# Mutations in a helical minibinder against a polyhydroxyalkanoic acid system protein

The starting design was a 65-residue minibinder, modelled with two helices lying against a polyhydroxyalkanoic acid system protein from Zooshikellaceae.

Target sequence: MANIEIKRTHGTTIEKAKQAVQQIADEMQSSMGLTCQWDSDYHLTFKQTGVQGSIKVTEERVEIDVKLNAIMKAFKGTIEQQINQRLDKLIKS

Starting design: MTAMDRIRRFIRREQREIDREAEEAKRRAGSDASKKTIEEIARVMKVLTTLIALLMLLEHMKKND

Co-folded model of the target and the binder:
Amino acid sequence: MANIEIKRTHGTTIEKAKQAVQQIADEMQSSMGLTCQWDSDYHLTFKQTGVQGSIKVTEERVEIDVKLNAIMKAFKGTIEQQINQRLDKLIKS
Amino acid sequence: MTAMDRIRRFIRREQREIDREAEEAKRRAGSDASKKTIEEIARVMKVLTTLIALLMLLEHMKKND
């Protein structure tokens, strides 16, 4: 199974990090129609046609996992390159 | 304007740009199957862009602690 993983120290409290995750989940639902649900207190899952994954919150990190279906495996490298470009734009903003 | 408002505007702008690029790619595509694949890639890109914006929101909350 191929996936894209992003793990980052949140630098705040676990409860504040959870609040940030909830706000992003709300945006995913409103702008894209993703189905989001908390499977446990600190583990959110999301899904839509052709995309699914999870966000885990720990004491120190936010851990994002986006699963790629069979078609998307062939494009994993291109997808990662594009994401890094957008991350660079976000840092400069 | 709040930090979340700025982040939402960033997300929406990037989503529109991804959709624009997808439409251009579909015009060059040789088959309906290729067009469907392009749309799926665009959806994944939009999800990932929105998730990356979470990092920006977390950084904002860190500064305000």

Binder helix 2 supplied most of the interface, setting Val44, Val47, Leu48, Leu51, Leu54 and Leu58 against a largely hydrophobic surface built from the target's helices and strands. Helix 1 made more polar contacts, including salt bridges to target Glu27, Arg86 and Lys89.

All structures and binding outcomes described here came from computation, not experiment. Each variant was made from the reference, meaning the best design at that point, and compared with it.

## p.Glu40Leu

The mutation p.Glu40Leu, in helix 2, left computed binding about the same. Glutamate had rested against target Met72, and leucine kept that contact while also reaching Thr49. Both side chains offer carbon atoms for packing, so the charge appeared dispensable. The starting design remained the reference.

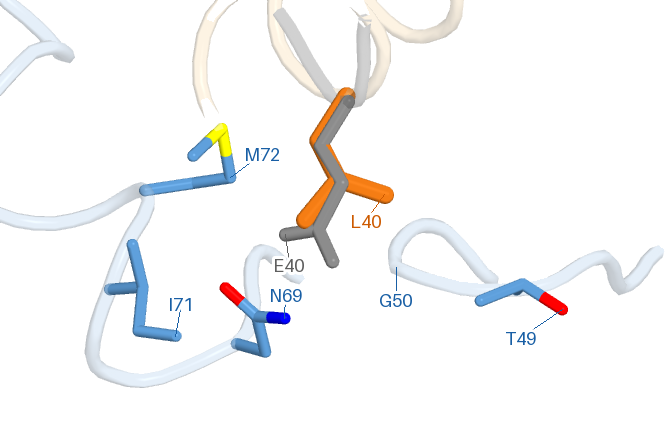
Binder p.Glu40Leu, with the old side chain gray, the new one orange, and target Thr49, Gly50, Asn69, Ile71 and Met72 blue. Dashes in these pictures mark polar contacts in a single prediction; a bond that most other predictions lack is treated as absent in the text.

## p.Leu54Trp

With p.Leu54Trp in helix 2, predicted affinity decreased. Leucine had fitted among target Ala20, Val21, Ile24 and Ile55, whereas tryptophan met only Ile24 and Glu27. Binder Arg8 and Ile11 also stopped packing against target Glu27. The indole was probably too bulky for the leucine's site, and the mutation was dropped.

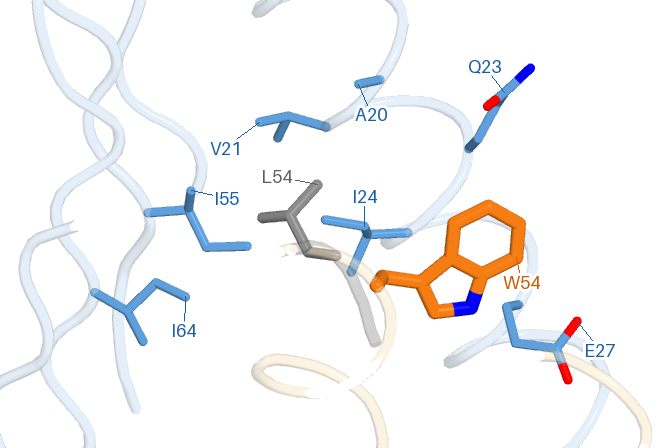
Binder p.Leu54Trp among target Ala20, Val21, Gln23, Ile24, Glu27, Ile55 and Ile64.

## p.Leu57Met

The helix 2 variant p.Leu57Met ranked lower and was set aside. Methionine touched target Ala20, Gln23 and Ile24, just as leucine had, so the local contacts did not explain the result. Its more flexible chain may have matched this helical surface less well.

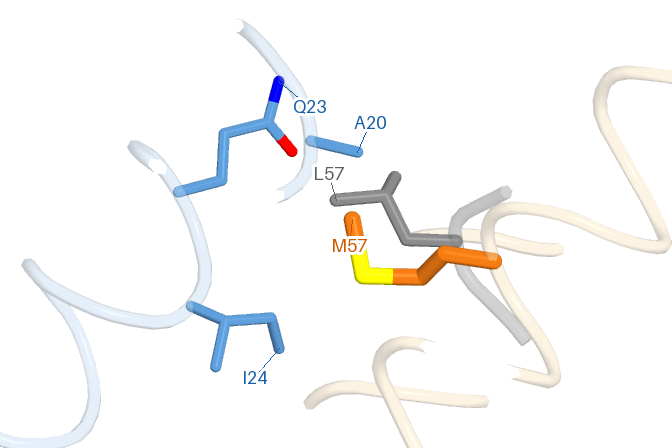
Binder p.Leu57Met beside target Ala20, Gln23 and Ile24.

## p.Phe10Tyr

In helix 1, p.Phe10Tyr was predicted to be tolerated, with no clear change in rank. Phenylalanine had leaned on target Leu90, which the more polar tyrosine only grazed, and binder Glu14 lost its salt bridge to target Lys89. Neither difference seemed to matter much. The reference kept phenylalanine.

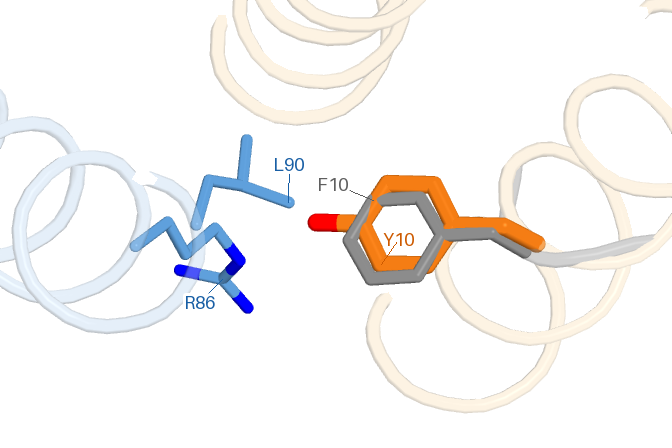
Binder p.Phe10Tyr with target Arg86 and Leu90.

## p.Arg43Asp

Computed binding held steady under p.Arg43Asp, a charge reversal in helix 2. Arginine's hydrogen bond to the backbone of target Thr49 gave way to packing between aspartate and target Gln48. Neither side chain formed a salt bridge with the target, which may explain the indifference to charge. The mutation was not retained.

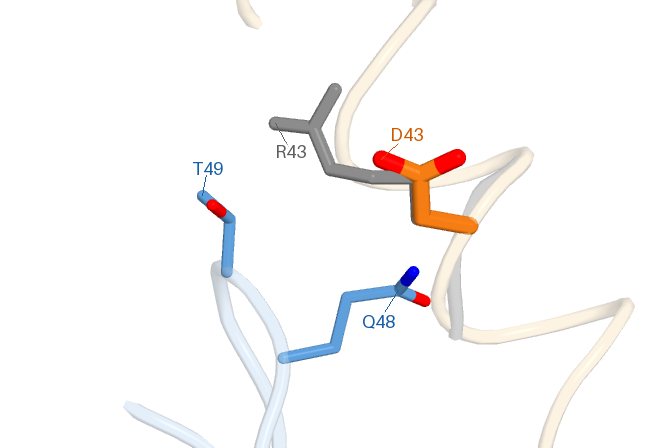
Binder p.Arg43Asp near target Gln48 and Thr49.

## p.Ile18Leu

The helix 1 variant p.Ile18Leu ranked about level with the reference and did not replace it. Both isomers lay against target Arg86, whose long side chain offers a partly nonpolar surface. The position of the branch apparently made little difference.

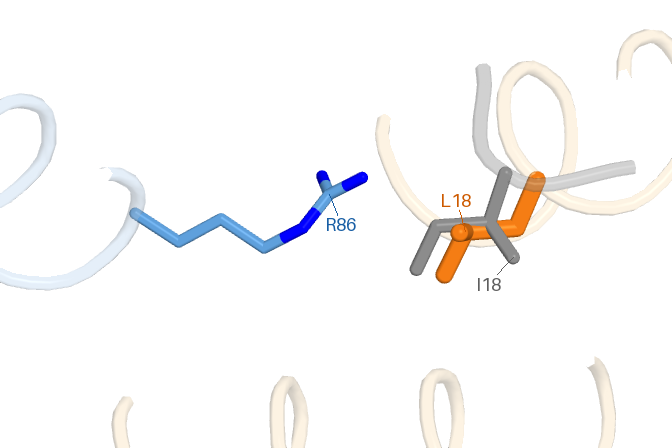
Binder p.Ile18Leu next to target Arg86.

## p.Met4His

Computed binding went down with p.Met4His, near the start of helix 1. Histidine preserved methionine's packing against target Gln23 and added a hydrogen bond to it, but binder Leu57 lost touch with that glutamine. A hydrogen bond that competes with water may have been too little compensation for disturbed packing. Methionine stayed.

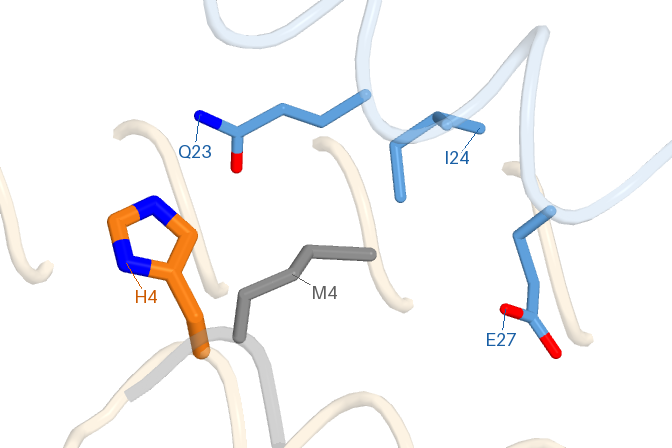
Binder p.Met4His near target Gln23, Ile24 and Glu27.

## p.Ala53Gly

With p.Ala53Gly in helix 2, predicted affinity increased. Alanine had made glancing contact with target Ile24 and Leu90. Glycine brushed only Ile24, which binder Met4 now reached as well. Glycine usually destabilizes a helix, but removing the methyl group may have let neighbouring residues settle closer to the target. This variant became the reference.

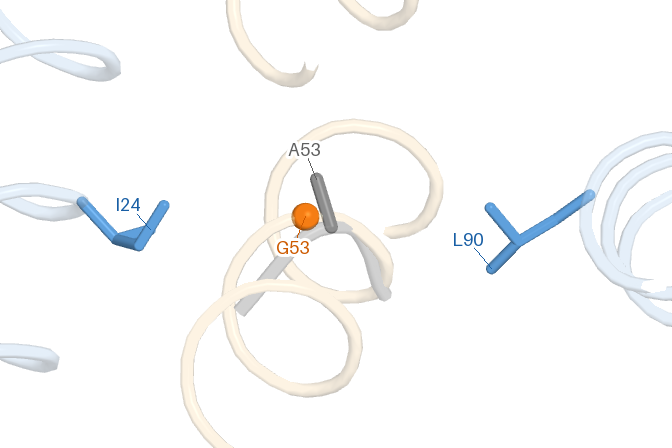
Binder p.Ala53Gly with target Ile24 and Leu90.

## p.Leu54Met/p.Leu55Tyr

The helix 2 pair p.Leu54Met/p.Leu55Tyr brought a predicted loss. Binder Met54 gave up target Ala20 but reached Val62 and Ile64. Binder Tyr55 kept leucine's contact with target Arg8, added Ile6, Val62 and Ile64, and hydrogen-bonded to the backbones of Ile6 and Val62.

The richer local contacts did not account for the outcome. Burying a hydroxyl may have been costly, as may lost packing elsewhere, such as that of binder Val44 against target Val51. Neither mutation was tested alone, and both were dropped.

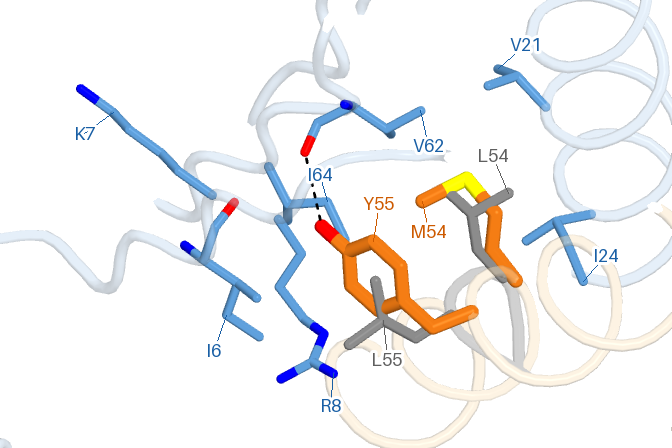
Binder p.Leu54Met/p.Leu55Tyr among target Ile6, Arg8, Val21, Ile24, Val62 and Ile64.

## p.Thr37Val

Predicted affinity was essentially unchanged by p.Thr37Val in helix 2. The two side chains are nearly the same shape, and both sat against target Ile71 and Phe75, suggesting that the hydroxyl mattered little. The reference retained threonine.

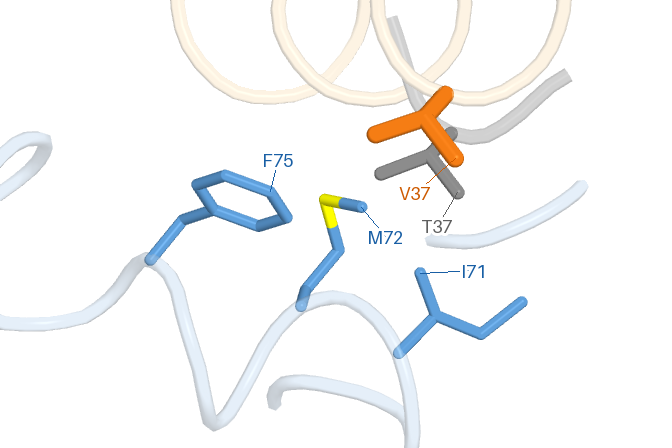
Binder p.Thr37Val beside target Ile71, Met72 and Phe75.

## p.Ile18Arg

The helix 1 mutation p.Ile18Arg was predicted to be neutral and was not adopted. Where isoleucine had packed against target Arg86, arginine brought a like charge close to it. Water may have screened the repulsion. Together with the leucine variant, this pointed to a permissive position.

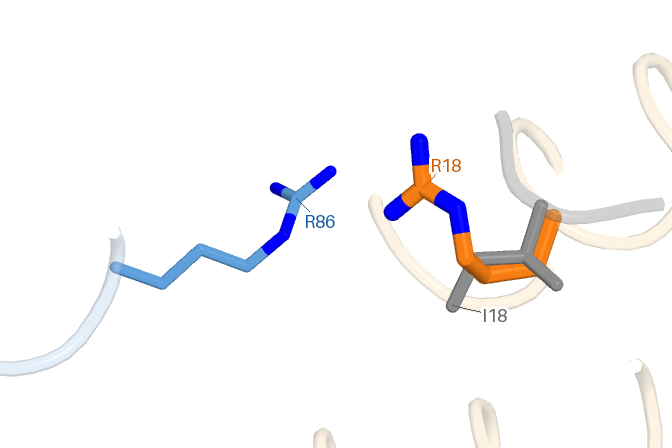
Binder p.Ile18Arg next to target Arg86.

## p.Phe10Trp/p.Ile41Phe

Computed binding went up with p.Phe10Trp/p.Ile41Phe, which changed one residue in each helix. Binder Trp10 lay against target Leu90, as phenylalanine had. Binder Ile41 had touched only target Phe75 in the reference, whereas Phe41 spread across Met72, Phe75, Thr78 and Ile79.

Broader coverage of this mostly nonpolar patch offered a plausible explanation, but the two contributions could not be separated. Both mutations entered the reference, joining Gly53.

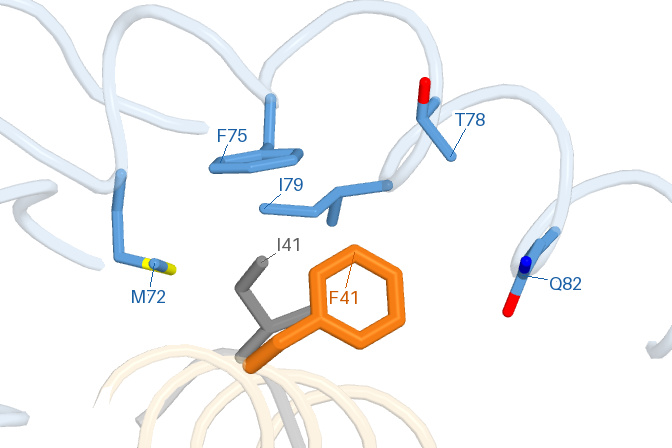
Binder p.Ile41Phe against target Met72, Phe75, Thr78, Ile79 and Gln82.

## p.Met61Ile

A predicted gain followed p.Met61Ile, near the end of helix 2. Methionine had rested on target Lys16, and isoleucine engaged both Lys16 and Thr12. The branched, less flexible side chain may have fitted more snugly where the target's loop meets its helix. This variant became the reference.

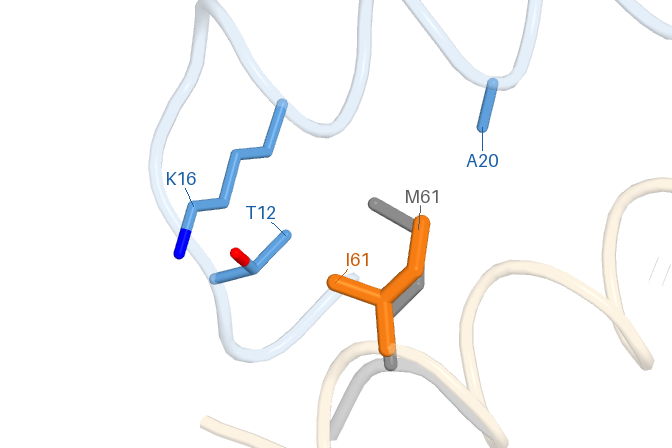
Binder p.Met61Ile with target Thr12, Lys16 and Ala20.

## p.Leu48Phe/p.Leu58His

The helix 2 variant p.Leu48Phe/p.Leu58His ranked far lower. Binder Phe48 kept leucine's contacts with target Ile4, Val66 and Ile83 and added Ile6 and Ile79, but binder Met45 and Ile52 both lost target Ile83. Binder His58 stayed against target His10, Ala17 and Val62, gave up Ala20, and hydrogen-bonded to the backbone of Ala17.

The phenyl ring may have crowded its neighbours, and histidine may have been too polar for its site. Either or both could have been responsible, and neither was kept.

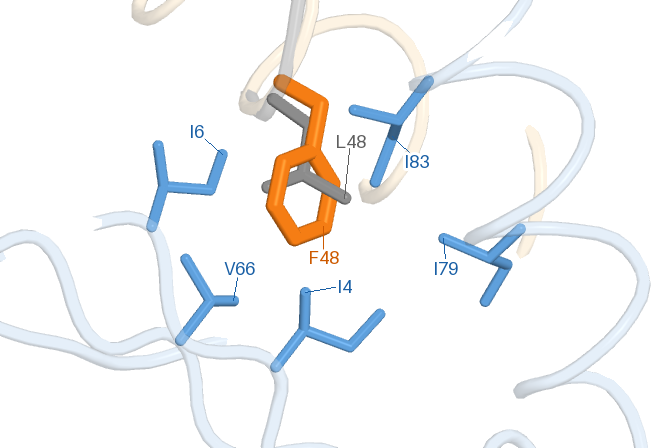
Binder p.Leu48Phe among target Ile4, Ile6, Val66, Ile79 and Ile83.

## p.Met45His

With p.Met45His in helix 2, computed binding stayed about level. Methionine's packing against target Ile79, Gln82 and Ile83 was replaced by hydrogen bonds to Gln82 and Arg86. The polar contacts seemed roughly to offset the lost nonpolar ones. The reference was left as it was.

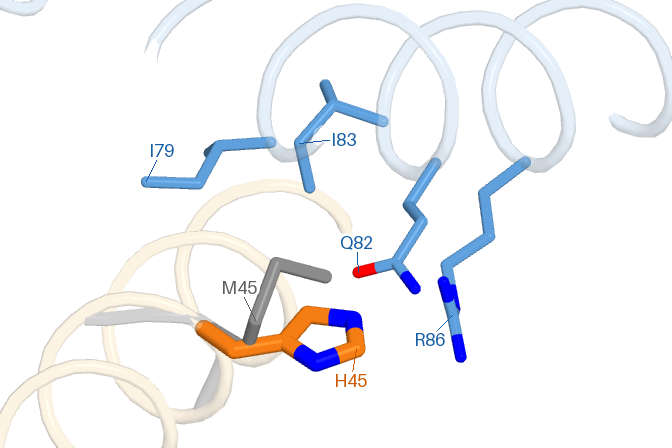
Binder p.Met45His near target Ile79, Gln82, Ile83 and Arg86.

## p.Arg8Asn/p.Leu57Val

The pair p.Arg8Asn/p.Leu57Val was predicted to be severely damaging. In helix 1, arginine had both packed against target Glu27 and formed a salt bridge with it, while the short, neutral asparagine scarcely reached it. In helix 2, valine kept leucine's contact with target Ala20 but lost Gln23.

The missing charge pair, reduced packing and valine's poorer helix propensity could all have contributed, in unknown shares. Both mutations were discarded.

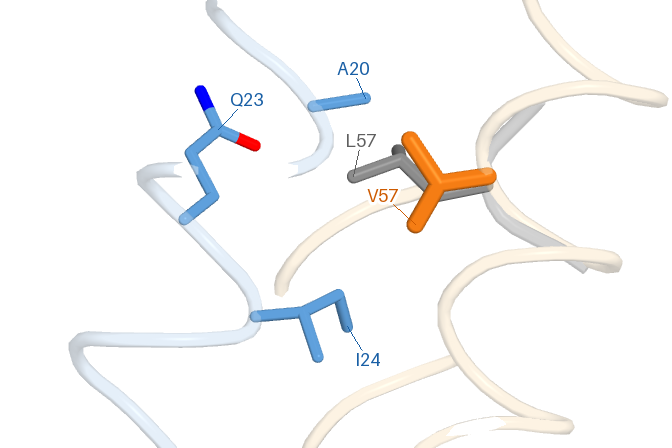
Binder p.Leu57Val beside target Ala20, Gln23 and Ile24.

## The final design and what the target favors

The best design carried p.Phe10Trp/p.Ile41Phe/p.Ala53Gly/p.Met61Ile. It ranked far higher than the starting design, and its interface was predicted with confidence.

Final design: MTAMDRIRRWIRREQREIDREAEEAKRRAGSDASKKTIEEFARVMKVLTTLIGLLMLLEHIKKND

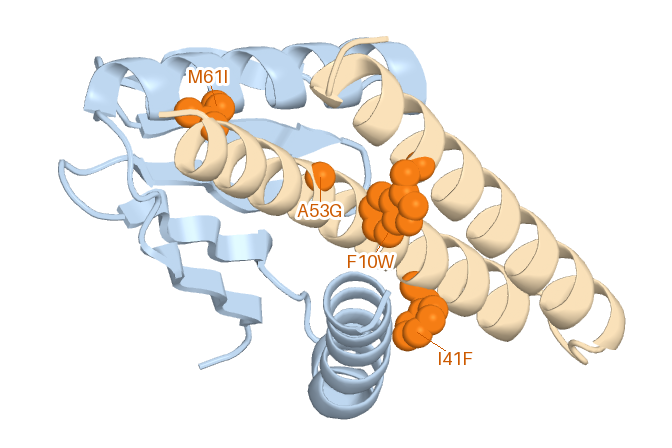
The final complex, with the target pale blue, the binder pale orange, and side chains that differ from the start as orange spheres.

The predictions favor a binder whose second helix carries the interface through aliphatic side chains at positions 44, 47, 48, 51, 54, 57 and 58. Leucine was preferred to tryptophan at 54 and to methionine at 57. Around this core, they favor glycine at 53, isoleucine at 61, and Phe41 together with Trp10. Helix 1 supplies complementary charges, with binder Arg8 and Arg12 facing target Glu27, and binder Glu14 facing target Arg86. Binder positions 18, 37, 40, 43 and 45 accepted the alternatives tried.

The predictions argue against histidine at binder position 4. From paired mutations only, they also advise caution with rings at 48, 55 and 58, methionine at 54, and shorter side chains at 8 and 57. Extra contacts and hydrogen bonds did not reliably raise predicted affinity, and a close fit along the hydrophobic face appeared to matter more.